# Design review: a minibinder against Caenorhabditis major sperm protein

The starting design was a 65-residue minibinder, an acidic N-terminal loop followed by three helices, modelled against the strands and loops of Caenorhabditis major sperm protein.

Starting design: DDDDDDDDFSAGEFDDFEKLHLSFASGKISKKEFREILEKMLSENESNYSKWFKKEIKKMIKRLE

Target: MPVYPTDVLKRDPQIGQPPPRPCVSLKIYPPFAEFIEFGGASRHTITNDGSSRIVFKVKCSNNVVFKVSPVYAFLDPGASTELQILRKEGPARPDKLIILLKEAKQSDKDPRTSFDSDLTVYKQKIPLLTRVVQEESI

Backbone model:
């Protein structure tokens, strides 16, 4: 059986070494959400593509109109979870989610308490884009 | 006026909401059809939907006159 490993000499000056992985990293897809003023729903895959277990908290600029699930969660390295965003009826304005994240200890059991105090918190943003419904023209 | 002790939405609620809104936002159904589907969802899911979700459906029906 032929085996054709990647040619590391072409891609990377670090011969024989893989690229370093960050300890804390999330991949979020899609990277933004779209809605209309009558409301909507959006699904996003959150993947921990870092090397450490993480804990995250989801914040929203407009909690009257948006609901999210989950709000708090742990996520092991390489694992994924689905973020669901529901928008109620309401006027369009610029909004966003902010995901706060940090390393989680193996001993951590309640993700809510992880954010009671802390020093090192990373942030990722998800724009929440709302279209105005056309019927208001003229 | 709303309190924060409502439960999270269920997978069924989210799926129903998503399907309906995608159809409307893409133009596949009219505003009238959107309202009619909301009315049907409410009548068929009286015991399955949470209080806040039923309240939101009623709010949307009123907005869609």
């Amino acid at each position: 059986m032929p085996v054709y490993p990647t040619d590391v000499l072409k891609r990377d000056p670090q011969i024989g070494q893989p690229p370093p992985r960050p300890c804390v990293s999330l991949k979020i897809y899609p990277p933004f959400a779209e809605f209309i003023e009558f409301g909507g729903a959006s699904r996003h895959t959150i993947t921990n593509d870092g090397s450490s277990r993480i804990v995250f908290k989801v914040k929203c600029s407009n909690n009257v109109v948006f609901k999210v699930s989950p709000v708090y969660a742990f996520l092991d390295p390489g694992a994924s979870t689905e973020l669901q965003i529901l928008r109620k009826e309401g006027p369009a304005r610029p909004d966003k989610l902010i995901i706060l994240l940090k390393e989680a200890k193996q001993s951590d059991k309640d993700p809510r308490t992880s954010f009671d105090s802390d020093l090192t918190v990373y942030k990722q943003k998800i724009p929440l884009l709302t279209r105005v419904v056309q019927e208001e023209s003229i | 006026d709303d309190d924060d002790d409502d439960d999270d939405f269920s997978a069924g609620e989210f799926d129903d909401f998503e399907k309906l809104h995608l159809s409307f936002a893409s133009g596949k159904i009219s505003k009238k059809e959107f309202r009619e589907i909301l009315e049907k969802m409410l009548s068929e899911n009286e015991s399955n939907y949470s209080k806040w979700f039923k309240k939101e459906i009623k709010k949307m029906i009123k907005r869609l006159e």

The binder's loop residue F9 lay against target K67, V68, S69, Q84 and L86. In helix 1, F14 rested on target A41, R43, Q84 and I85, while D15 and E18 formed salt bridges with target R43. Further along, F17, H21, F24 and A25 lined the target's I36–G40 stretch. Helix 3 brought W52, E56, K59 and R63 to target K88 and E89.

All structures and outcomes here were computed rather than measured, with each edit's effect inferred from a prediction of the interface. Each candidate was built on the best design so far, called the reference, and compared with it.

## 1. D15→N

D15→N, in helix 1, was predicted to stabilize the complex. The salt bridge with target R43 became a hydrogen bond, suggesting that a neutral polar partner was sufficient here. This candidate became the reference.

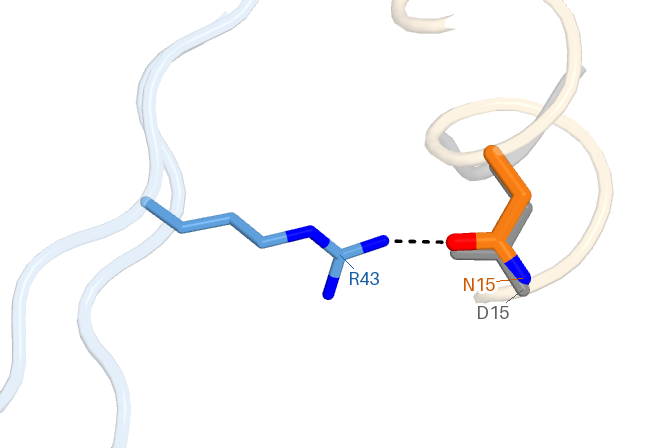
D15→N beside target R43, with the old side chain in gray, the new one in orange and the target in blue. The close-ups each come from a single predicted structure, whose polar contacts are dashed; a bond that most other predictions lack is treated as absent in the text.

## 2. A11→D and E56→Q

Pairing A11→D in helix 1 with E56→Q in helix 3 was predicted to diminish binding sharply. A11 had made no steady contact, whereas E56 had lain against target K88 and hydrogen-bonded to the backbone of target E89. The candidate could not be placed reliably and was dropped. Losing a negative charge beside a lysine may have mattered, but this pair alone could not assign blame.

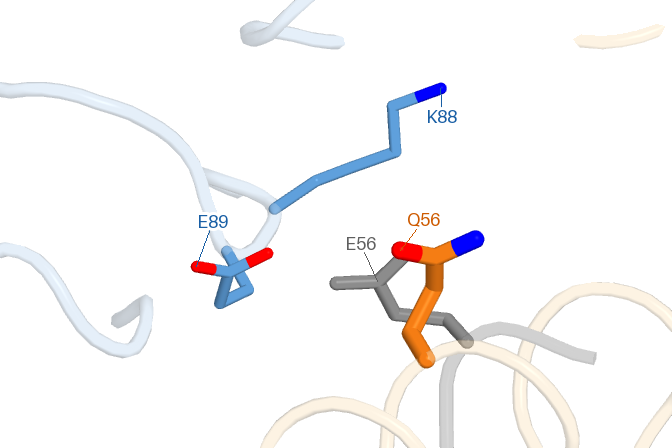
E56→Q with target K88 and E89.

## 3. F17→L and A25→I

Predicted affinity increased with F17→L and A25→I, both in helix 1. Leucine kept the contacts with target G40 and L86 but not R87, and isoleucine touched target I36 as alanine had. Binder H21 moved from target G39 and the F38 backbone toward F35, while binder R63 gained a salt bridge with target E37. The aliphatic pair may have let the helix settle differently, though neither edit was tested alone. Both were carried forward.

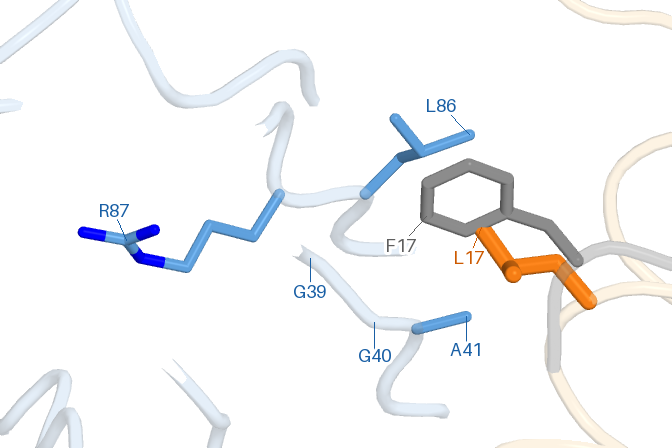
F17→L among target G39, G40, A41, L86 and R87.

## 4. A11→D

On its own, A11→D left predicted affinity about the same and was not kept. The aspartate only grazed target Q84. This pointed to E56→Q as the likelier problem in candidate 2, although the reference had since changed.

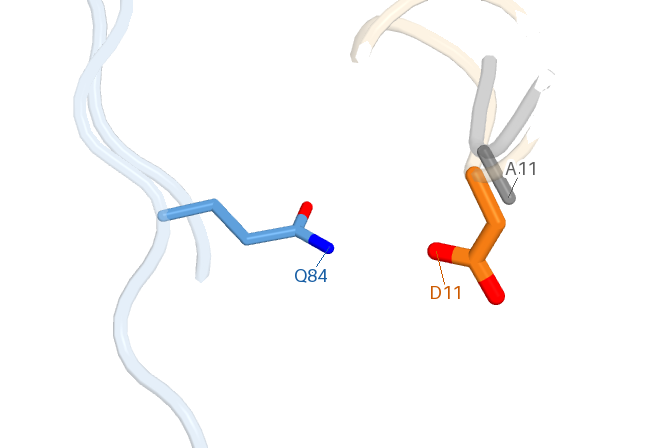
A11→D near target Q84.

## 5. D8→W

The loop edit D8→W was predicted to destabilize the complex. Tryptophan lay against target K67, where aspartate had formed a salt bridge. That lysine seemed better served from this position by an opposite charge than by a large ring, and D8 stayed.

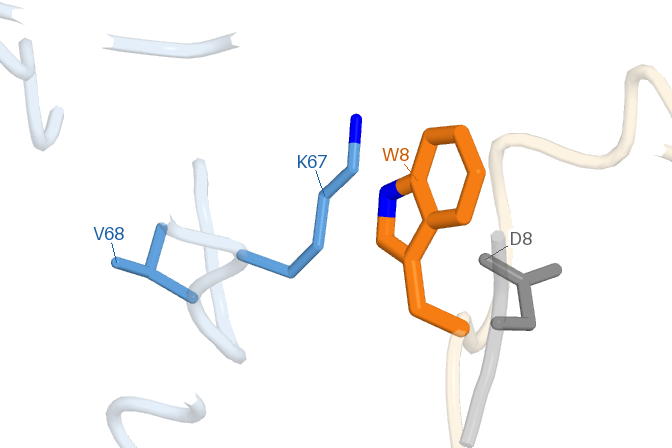
D8→W with target K67 and V68.

## 6. I37→T

I37→T, in helix 2, made little difference to predicted binding. Neither side chain touched the target steadily, and a salt bridge between binder K31 and target E135 disappeared without evident cost. The reference stood.

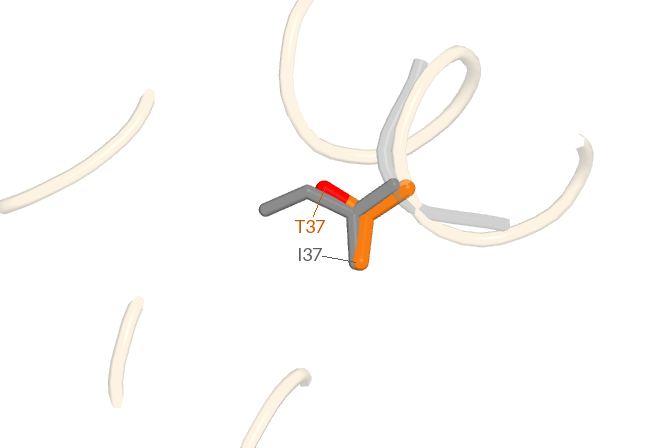
I37→T, with no target residue close enough to show.

## 7. D7→Y and F14→S

With D7→Y in the loop and F14→S in helix 1, the candidate was expected to be a far weaker binder. D7 had touched target K67, and F14 had covered target A41–R43 and Q84–L86. No dependable bound arrangement emerged, and both edits were discarded. Removing a ring that spanned two strands was a plausible cause, though the tyrosine could have contributed.

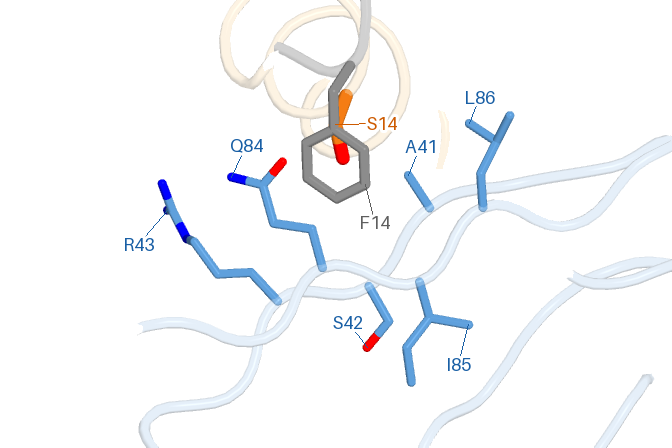
F14→S over target A41–R43 and Q84–L86.

## 8. M60→W

Predicted affinity decreased steeply with M60→W in helix 3. Methionine had only brushed target F38, G39, R87 and E89. Tryptophan pressed against target F38–G40 and hydrogen-bonded to the F38 backbone, but binder L17 lost target G40 and L86, and binder F24 lost target F38. The bulky ring probably displaced helix 1, and M60 was retained.

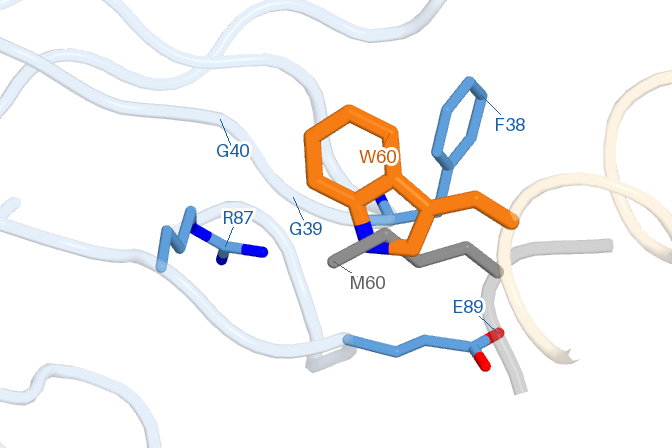
M60→W with target F38–G40, R87 and E89.

## 9. H21→Y and F24→M

Together, H21→Y and F24→M in helix 1 were predicted to destabilize the complex severely. Histidine had hydrogen-bonded to the backbone of target E34 and touched F35, I36 and G40; tyrosine sat on F38–G40 without that bond. Methionine kept none of phenylalanine's contacts with target I36, F38 and V133. Either loss could explain the result, and neither edit was kept.

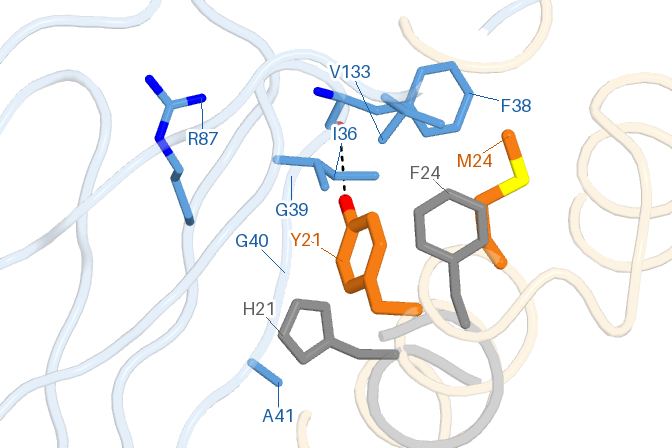
H21→Y and F24→M near target I36, F38–A41 and V133.

## 10. F14→Q

F14→Q alone was predicted to diminish binding greatly. With polar glutamine replacing the ring across target A41–R43 and Q84–L86, the binder could no longer be positioned with confidence. This isolated the importance of F14 and, consistent with candidate 7, suggested that the patch needed a large hydrophobic partner. F14 stayed.

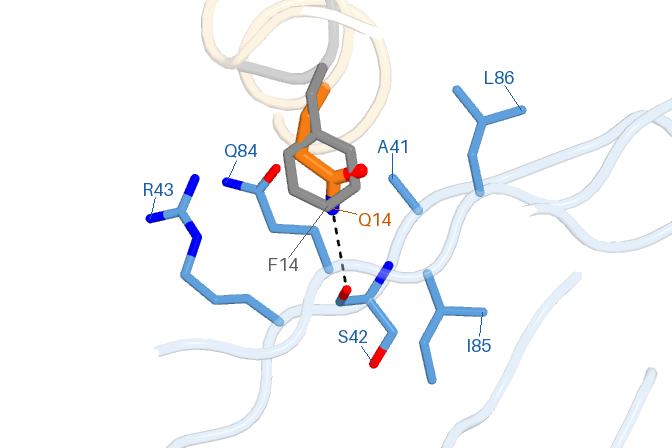
F14→Q over target A41–R43 and Q84–L86.

## 11. E18→M, H21→W and F53→I

Combining E18→M and H21→W in helix 1 with F53→I in helix 3 was expected to give a much weaker binder. The original residues had supplied, respectively, a salt bridge with target R43, a hydrogen bond to the target E34 backbone and packing against target L86. The discarded candidate had no trustworthy placement, so the three effects could not be separated.

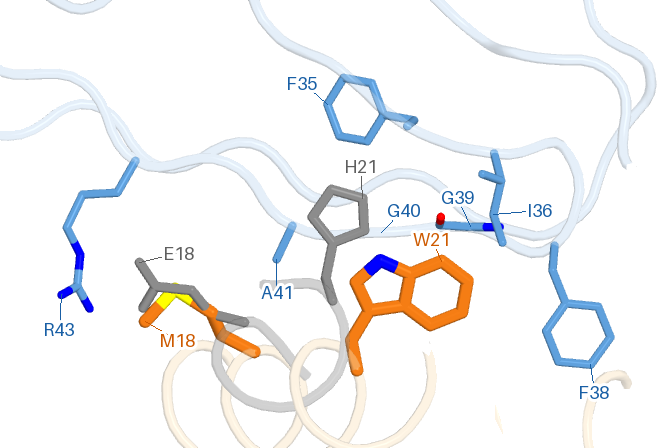
H21→W and E18→M near target F35, I36, F38–A41 and R43.

## 12. E18→K

Predicted affinity decreased with the charge reversal E18→K. Lysine still lay against target R43 and also reached A41, but the salt bridge gave way to two neighbouring positive charges. Repulsion was the likely cost, and E18 remained.

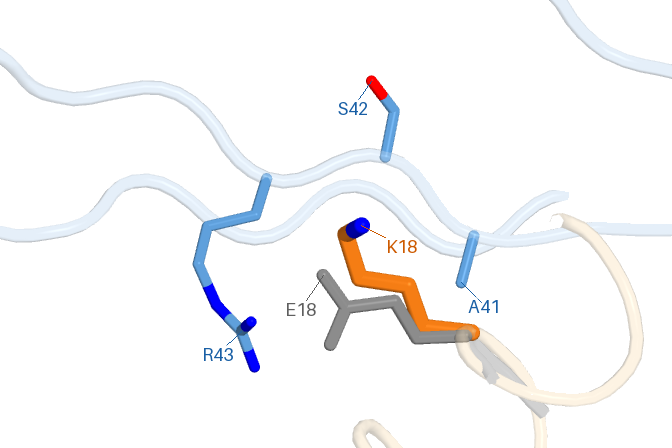
E18→K beside target A41, S42 and R43.

## 13. D7→E, F9→W and I61→V

D7→E and F9→W in the loop, with I61→V in helix 3, were predicted to boost binding. The longer glutamate kept its contact with target K67 and added salt bridges to K67 and K88. Tryptophan covered the same target residues as phenylalanine while adding a hydrogen bond to Q84. Position 61 made no steady contact in either form, and binder E56 gained a salt bridge with target K88. The new polar interactions plausibly helped, but no edit could be credited individually. All three entered the reference.

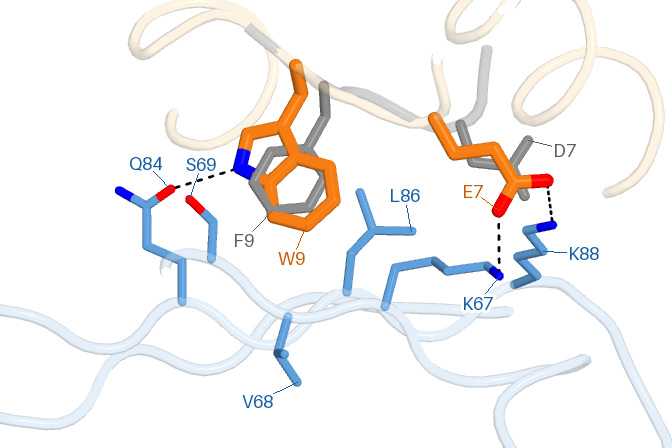
F9→W and D7→E with target K67–S69, Q84, L86 and K88.

## 14. D5→E

The loop edit D5→E was predicted neither to stabilize nor to destabilize the complex appreciably. Neither acid engaged the target steadily. Binder E56 lost its salt bridge with target K88, while binder R63 gained packing against target E37. The edit was not adopted.

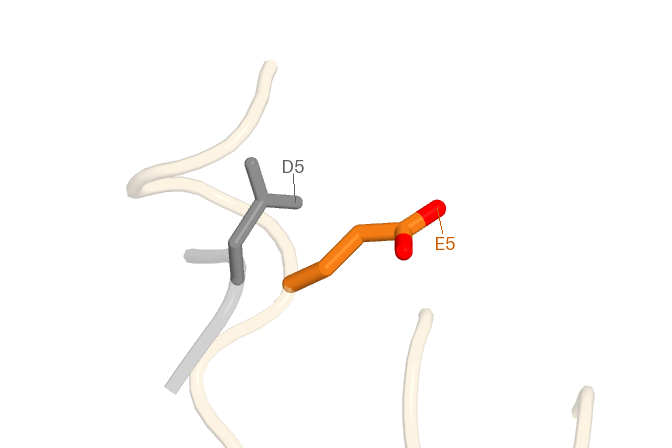
D5→E, with no target residue near enough to draw.

## 15. D3→E and S10→T

Predicted affinity held roughly level with D3→E and S10→T. Both were conservative loop edits at positions without steady target contact before or after, and the reference was unchanged.

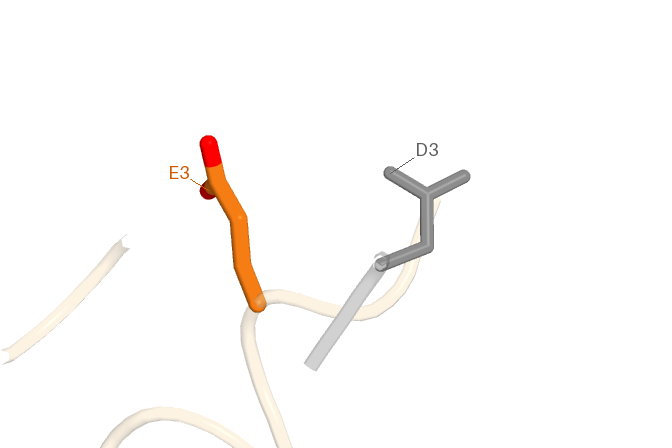
D3→E, with the old binder overlaid on the new pose and no target residue in range.

## 16. L22→S

L22→S, in helix 1, was expected to yield a weaker binder and was rejected. Neither residue touched the target steadily, so direct contacts did not explain the result. Serine may have supported the helix less well than leucine.

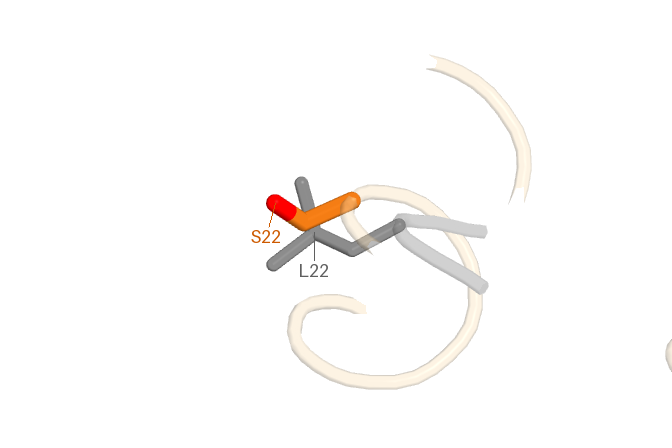
L22→S, with no target residue close enough to appear.

## The resulting design

Candidate 13 was the best overall, and was expected to be a far stronger binder than the starting design, with a confidently modelled interface. It carried D7→E, F9→W, D15→N, F17→L, A25→I and I61→V.

Final design: DDDDDDEDWSAGEFNDLEKLHLSFISGKISKKEFREILEKMLSENESNYSKWFKKEIKKMVKRLE

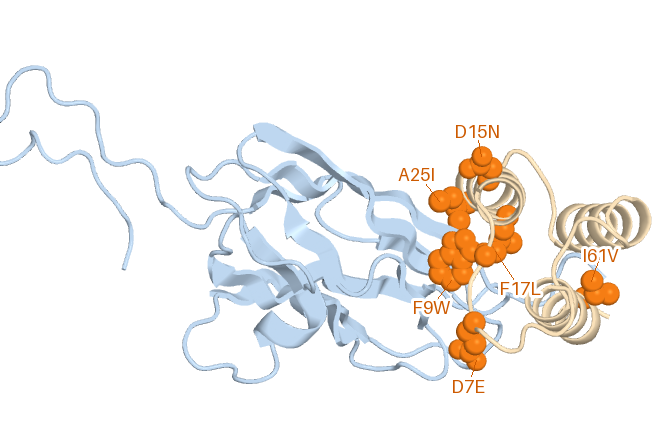
The final complex, with the target in pale blue, the binder in pale orange and side chains that differ from the start as orange spheres.

## What this target wants

The predictions favored hydrophobic side chains across the target's strands, most clearly binder F14 over target A41–R43 and Q84–I85. Binder W9 and L17 extended that coverage around target L86, though each arrived with other edits. Near target E34–I36, the favored pair was hydrogen-bonding H21 and aromatic F24, also tested only in combinations.

Around this core, the predictions favored acids facing the target's basic residues: binder E7 and D8 near K67, E18 at R43 and probably E56 at K88. Position 15 did better with neutral asparagine. Binder R63 supplied the opposite charge for target E37 and E89.

They argued against a polar residue at binder position 14, a positive charge at 18, tryptophan at 8 or 60, and serine at 22. The edits tried at positions 3, 5, 10, 11 and 37 offered no predicted gain.